Client: The target is a DNA starvation/stationary phase protection protein from the Terrabacteria group: MLESKLNNLLSDYVVLSHKTQNFHWYVKGTGFFAAHAALETLYDQTFDTIDEIAEQILMVGGKPVASLAEFAKLASIEEAPAQYIEPIEAYGILKADYEKVLAEVKDVKAAAEEAGVDLIAGAMDELIASLSKSVWMLSQSLL

The starting design is a 64-residue minibinder: SMRREILKMKIRKTKMDIVNMRAEAKTASPEFRVFIGIVIQMNFEKLAELRRQLAEVEEELRNQ

Here is the predicted structure of the unmutated complex.
Amino acid sequence: MLESKLNNLLSDYVVLSHKTQNFHWYVKGTGFFAAHAALETLYDQTFDTIDEIAEQILMVGGKPVASLAEFAKLASIEEAPAQYIEPIEAYGILKADYEKVLAEVKDVKAAAEEAGVDLIAGAMDELIASLSKSVWMLSQSLL
Amino acid sequence: SMRREILKMKIRKTKMDIVNMRAEAKTASPEFRVFIGIVIQMNFEKLAELRRQLAEVEEELRNQ
């Protein structure tokens, strides 16, 4: 149960990371420079988190999913098309995605606590803090 | 070294991103200027980390 939840979370981070990179490539229009820089930072953060989740699965004796086809199959985060997007629209889509992943991380934390796996529960607290900050930032962009 | 030169290029890029965002802020609405300020601060933090990494590489090269 915990391992499958962790692999779902890993897969969502893989898709979210690439989706943020897609938006970084395709964003145009009003506020381009701030959007381009913000999306780069969000991409870097989510990309680094992929490795952390995979290593945590290994440290608790699990097997991380490791193919793009399997990531796409397991993820609940939807990919974005290859087309230009305005900054405001990109931020709105990403905020909804980040809120979904934040809820997923909280569910994984609850499962880790029930299983007594302190390593995973602690790691989820760090992700909750990071994702909450990103949701707050994205909310500021929509004003 | 190649690592040193890559870090120098990243520092230059980050500085340019800040310059471009400051110019963008000059014509932005008050609400948008707040968001741009948040992103500029994130880039200053990125710049500080890159400078720290460059200093480590340069110290390693002096000790070869």

Where do they meet?

Consultant: Binder helix 1 lies against target G31, F33, A34, A37 and E40. Helix 2 also covers target A38, T41, Y91, W136, M137, Q140 and S141. Every structure and outcome here comes from prediction, not measurement. Each mutant is compared with the template, the best design so far.

Client: What happens with F32V and V39L in helix 2?

Consultant: The mutant ranks far lower. Binder F32 rests on target G31, and V39 on target A37 and A38. Valine may fall short of the glycine, or leucine may crowd the alanines, but the new pose is too uncertain to tell.

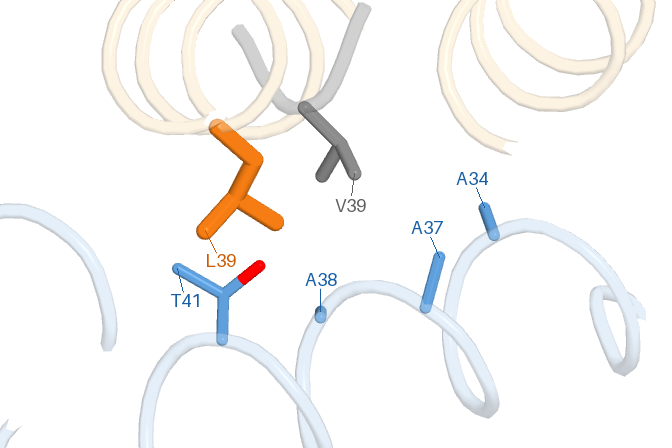
V39L near target A34, A37, A38 and T41, with the old side chain gray, the new one orange and target residues blue. These views use one predicted model apiece and draw its polar contacts as dashes; the text counts only contacts that most of the models share.

Client: And N20D, A25G and F35V?

Consultant: Together they are predicted to be very damaging, with no reliable placement. Binder N20 touches target F33, A25 has no regular partner, and F35 spans target Y91, Q140 and S141. A charge beside an aromatic ring, a helix-loosening glycine and a lost ring are all plausible causes.

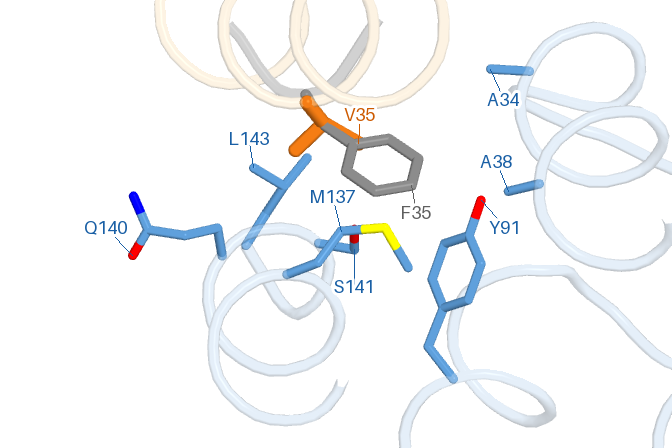
F35V near target Y91, Q140 and S141.

Client: How about K13E with F35I?

Consultant: That pair is computed to be strongly unfavorable. Binder K13 forms a salt bridge with target E40, which glutamate would likely repel, and isoleucine lacks the broad face of F35. With no dependable pose, both explanations are inferences.

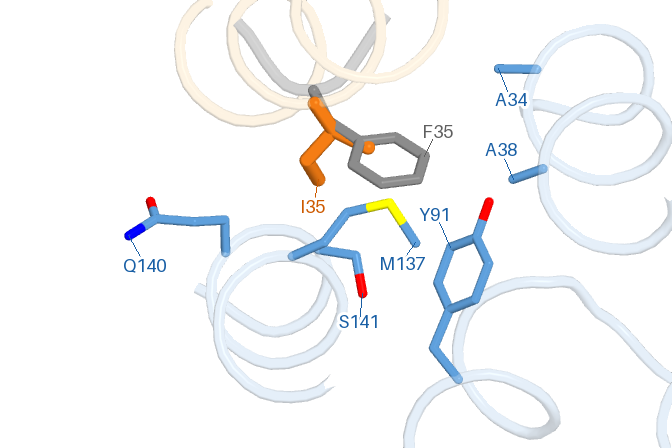
F35I near target Y91, M137, Q140 and S141.

Client: What do D17E and V39I do?

Consultant: They rank lower and leave the pose uncertain. Binder D17 in helix 1 is already near the like charge of target E40, and glutamate could reach closer. Isoleucine adds bulk where V39 meets target A37 and A38. The starting design remains the template.

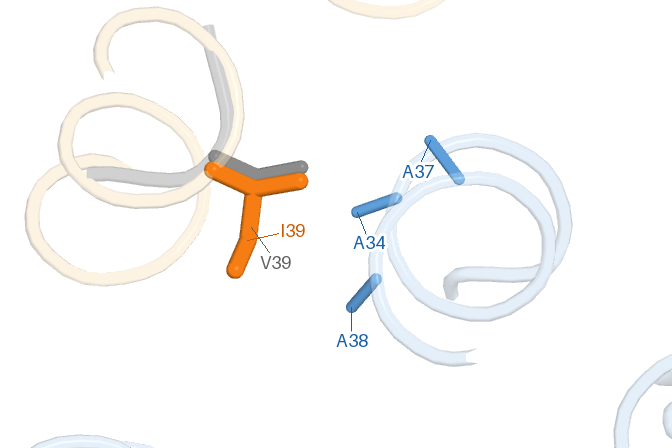
V39I near target A34, A37 and A38.

Client: What about M21V and E45D?

Consultant: This mutant ranks higher and becomes the template. In helix 1, binder M21 touches target F33, A34 and A37; valine keeps F33 and A34. Binder V39 also loses target A37, while position 45 in helix 2 has no consistent partner either way. These contacts don't explain the gain, and neither change can be credited alone.

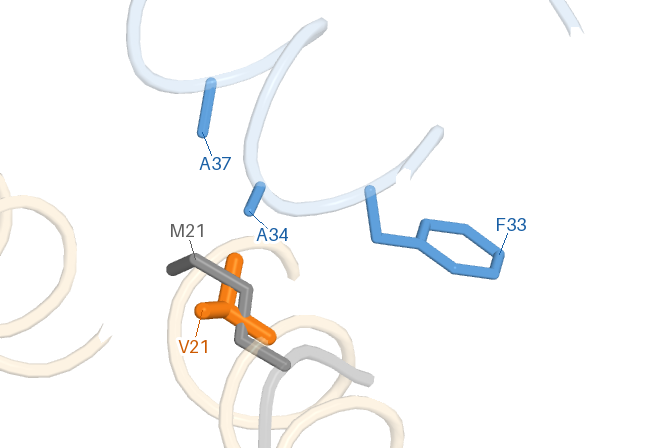
M21V near target F33, A34 and A37.

Client: And E31R, near the start of helix 2?

Consultant: It is predicted to be helpful, and is carried forward. Both side chains lie against L143, the last residue of the target chain, so packing doesn't distinguish them. A positive charge may suit that chain end's carboxylate better than a negative one.

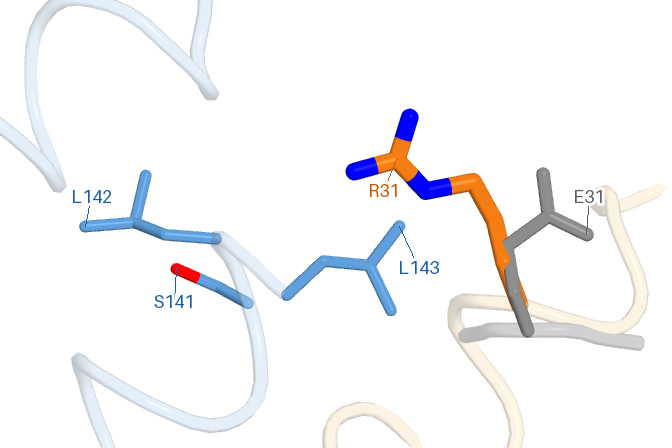
E31R near target S141, L142 and L143.

Client: How do I38V and M42F fare?

Consultant: The prediction is that they are very harmful, with no trustworthy pose. In helix 2, binder I38 sits on target W136, M137 and Q140, and M42 on target T41 and M137. Valine offers that patch less surface, and phenylalanine is stiffer than methionine; either might disturb the fit.

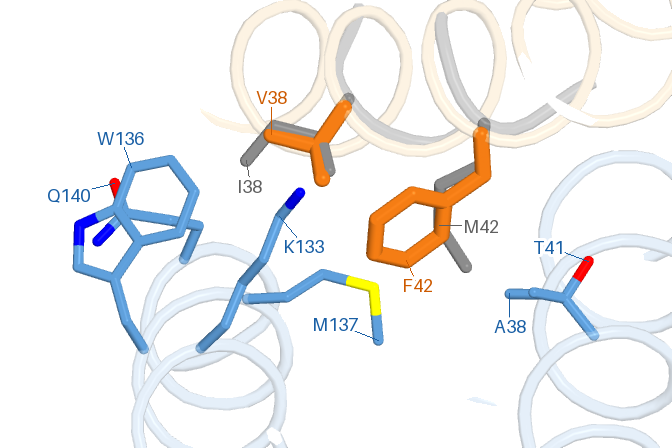
M42F and I38V near target T41, W136, M137 and Q140.

Client: What if M42F comes with D45E?

Consultant: That ranks far lower too, again without a clear pose. The ring replaces methionine against target T41 and M137, while binder position 45, which has no steady partner, returns to glutamate. M42F is common to both mutants, but neither tests it alone.

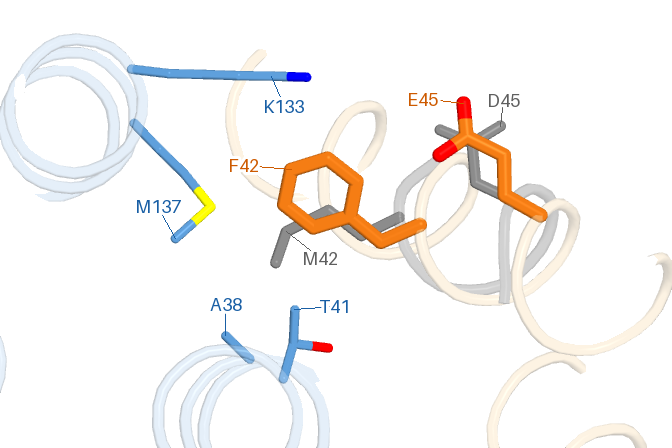
M42F and D45E near target T41, K133 and M137.

Client: What about E24F and F35Y?

Consultant: They are computed to be highly unfavorable, and the placement is unreliable. Binder E24 in helix 1 hydrogen-bonds to the backbone of target F32, F33 and A34, which a phenylalanine side chain cannot do. Tyrosine also adds a hydroxyl that may not fit where F35 meets target Y91, M137, Q140 and S141.

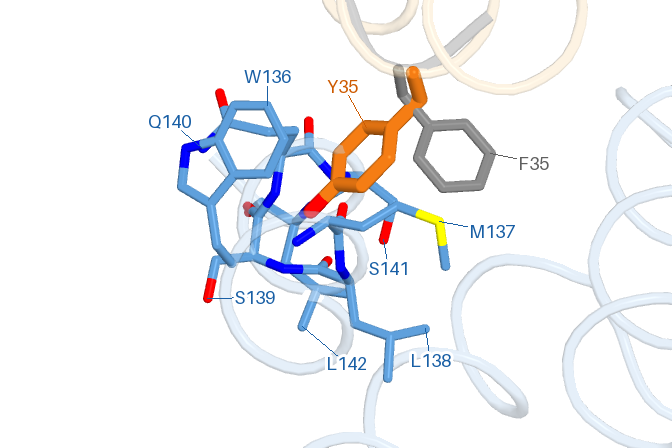
F35Y, laid onto the template's pose, near target M137, Q140 and S141.

Client: And K10R, M42F and K46H together?

Consultant: This combination is predicted to be advantageous, and becomes the template. In helix 1, binder K10 has no regular partner, whereas arginine forms salt bridges with target D44 and D48. Binder F42 keeps target T41 and M137 and adds L42 and K133. Binder H46 trades lysine's salt bridge with target E40 for contact with T41 and a hydrogen bond to D44. Smaller contacts shift elsewhere. Phenylalanine can evidently fit at 42, perhaps depending on the accompanying changes, but the credit stays with the group.

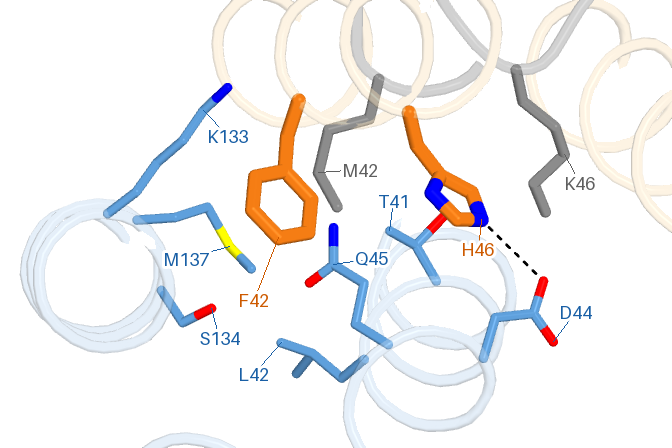
M42F and K46H near target T41, L42, D44, K133 and M137.

Client: What do D17R and N20I give?

Consultant: A mutant that ranks much lower and has no convincing pose. Binder D17 touches target A37 near E40, so arginine looks attractive by charge, but it may be too bulky. Isoleucine might instead sit poorly where N20 meets target F33. The contacts don't settle it.

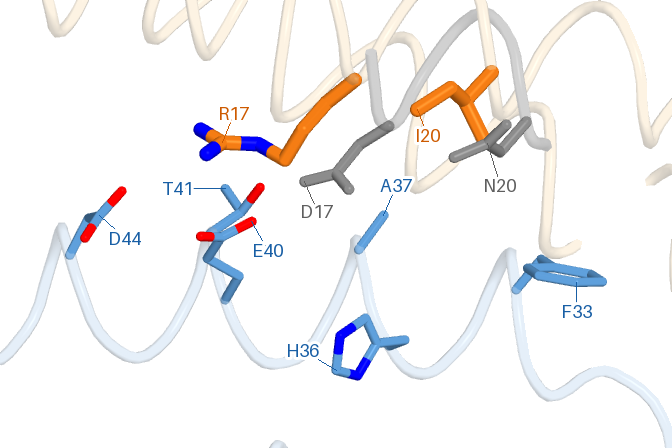
D17R and N20I near target F33, A37 and E40.

Client: How about K13Q and E24Q?

Consultant: Removing both charges is predicted to be severely damaging, leaving the pose in doubt. Binder K13 lies against acidic target E40, and E24 bonds to the backbone of target F32 to A34. Glutamine probably cannot match a carboxylate at accepting hydrogen bonds there, and it offers E40 no opposite charge.

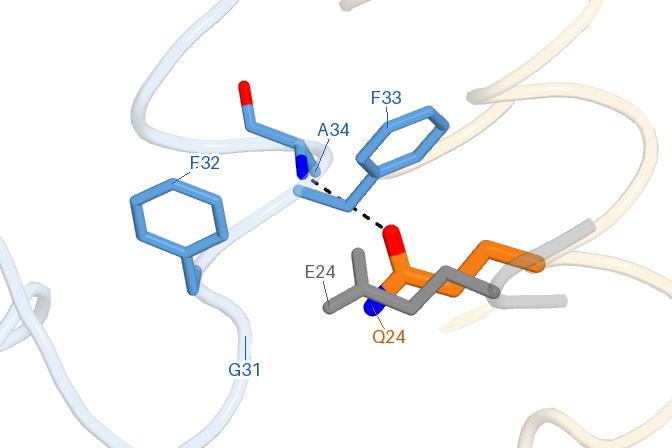
E24Q near target G31, F32, F33 and A34.

Client: And R10E, N20Q and H46E?

Consultant: These rank far below the template, with no dependable placement. Binder R10 pairs with target D44 and D48, and H46 bonds to that same D44, so glutamates would probably be repelled. Lengthening binder N20 beside target F33 may also contribute.

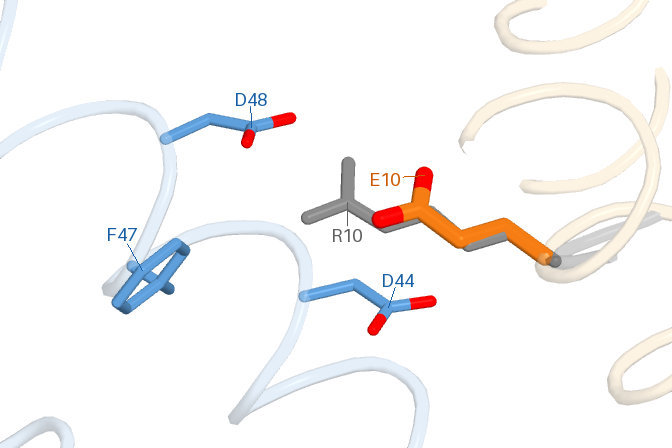
R10E, laid onto the template's pose, near target D44, F47 and D48.

Client: What about D17A, R31S and F35P?

Consultant: The set is computed to be unfavorable. Binder A17 keeps target A37 and sheds the like charge near E40. However, R31 in this template hydrogen-bonds to the backbone of target L143, which serine only grazes. Proline gives up the contacts of F35 with target Y91, M137, Q140 and S141, touching L143 instead, and may strain helix 2. Those losses probably outweigh any electrostatic relief.

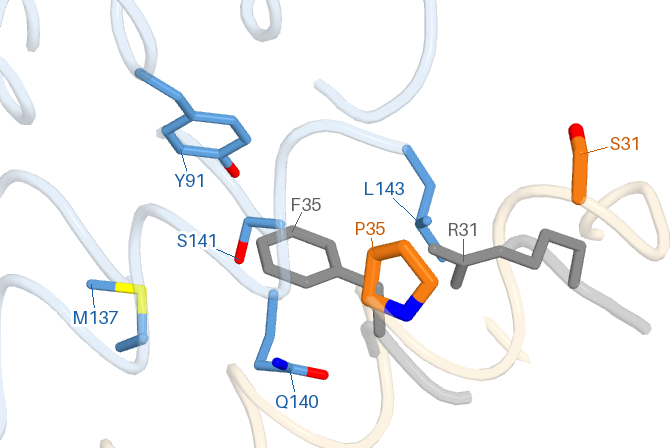
F35P and R31S near target Y91, Q140, S141 and L143.

Client: And V21A alone?

Consultant: It is predicted to be very harmful, and the pose becomes uncertain. Binder V21 now rests on target A34. Since both methionine and valine support an interface here, alanine is probably too small to fill the space.

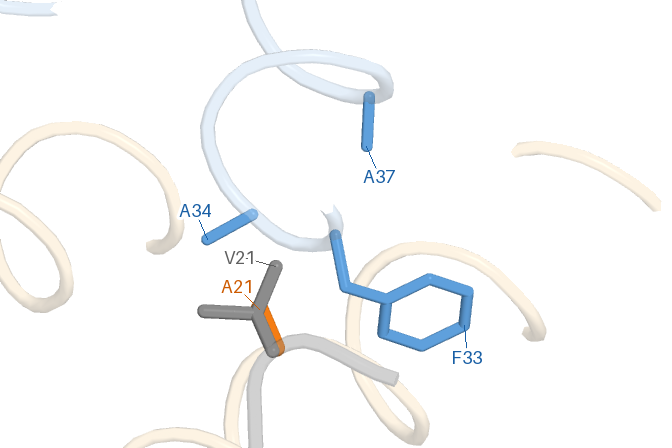
V21A near target F33, A34 and A37.

Client: How do K13R and I36A fare?

Consultant: They rank higher and are kept. Binder K13 simply lies against target E40, while arginine also forms salt bridges with E40 and D44. In helix 2, binder I36 only brushes target A34, and alanine has no steady contact. Binder F32 gains target A34 and V39 regains A38, while F35 loses M137. The salt bridges are a plausible reason, though neither change is tested alone.

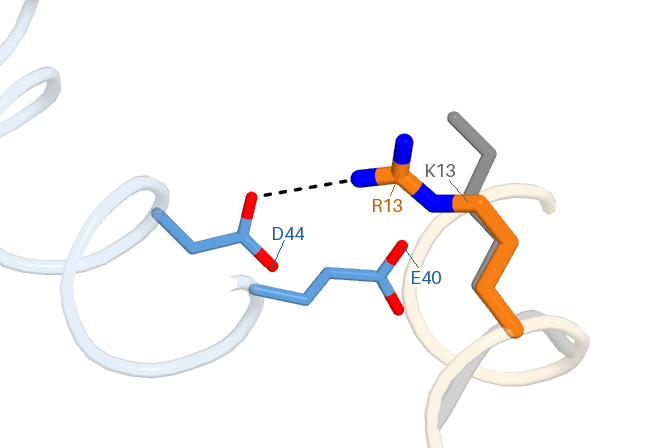
K13R near target E40 and D44.

Client: Which design is best overall?

Consultant: That one, which ranks far above the start and has a confidently predicted interface. It carries K10R, K13R, M21V, E31R, I36A, M42F, E45D and K46H: SMRREILKMRIRRTKMDIVNVRAEAKTASPRFRVFAGIVIQFNFDHLAELRRQLAEVEEELRNQ

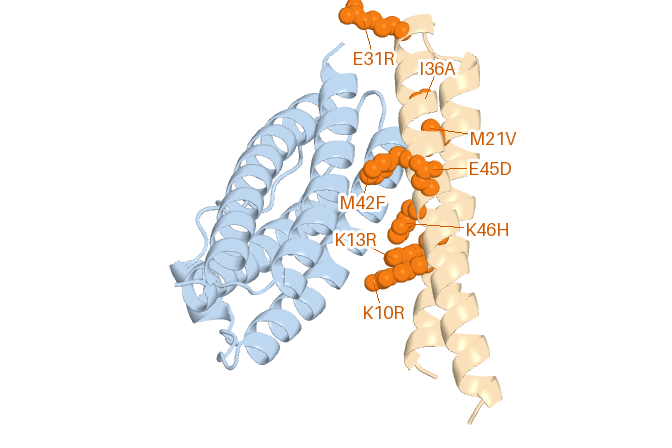
The final complex, with the target pale blue, the binder pale orange and side chains that differ from the start as orange spheres.

Client: So what does this target want from a binder?

Consultant: The predictions favor arginines at binder 10 and 13, facing acidic target E40, D44 and D48, and another at 31, beside target L143. They favor a carboxylate at 24 for the backbone of target F32 to A34. In the final model, binder H46 also bonds to target D44, N43 to target A37 and T41, and D45 pairs with target K133.

For packing, they favor valine at binder 21 and 39 against the target's alanines, with N20 on target F33. Phenylalanine suits binder 32 over target G31, and 35 by target Y91, Q140 and S141. Binder I38 covers target W136 and M137, as does F42 for target T41 and M137, though F42 ranks higher only when introduced with R10 and H46.

The predictions argue against alanine at binder 21. More tentatively, because these changes come in groups, they argue against acids at 10, 13 or 46, larger side chains at 17 or 39, and replacing N20, E24 or F35.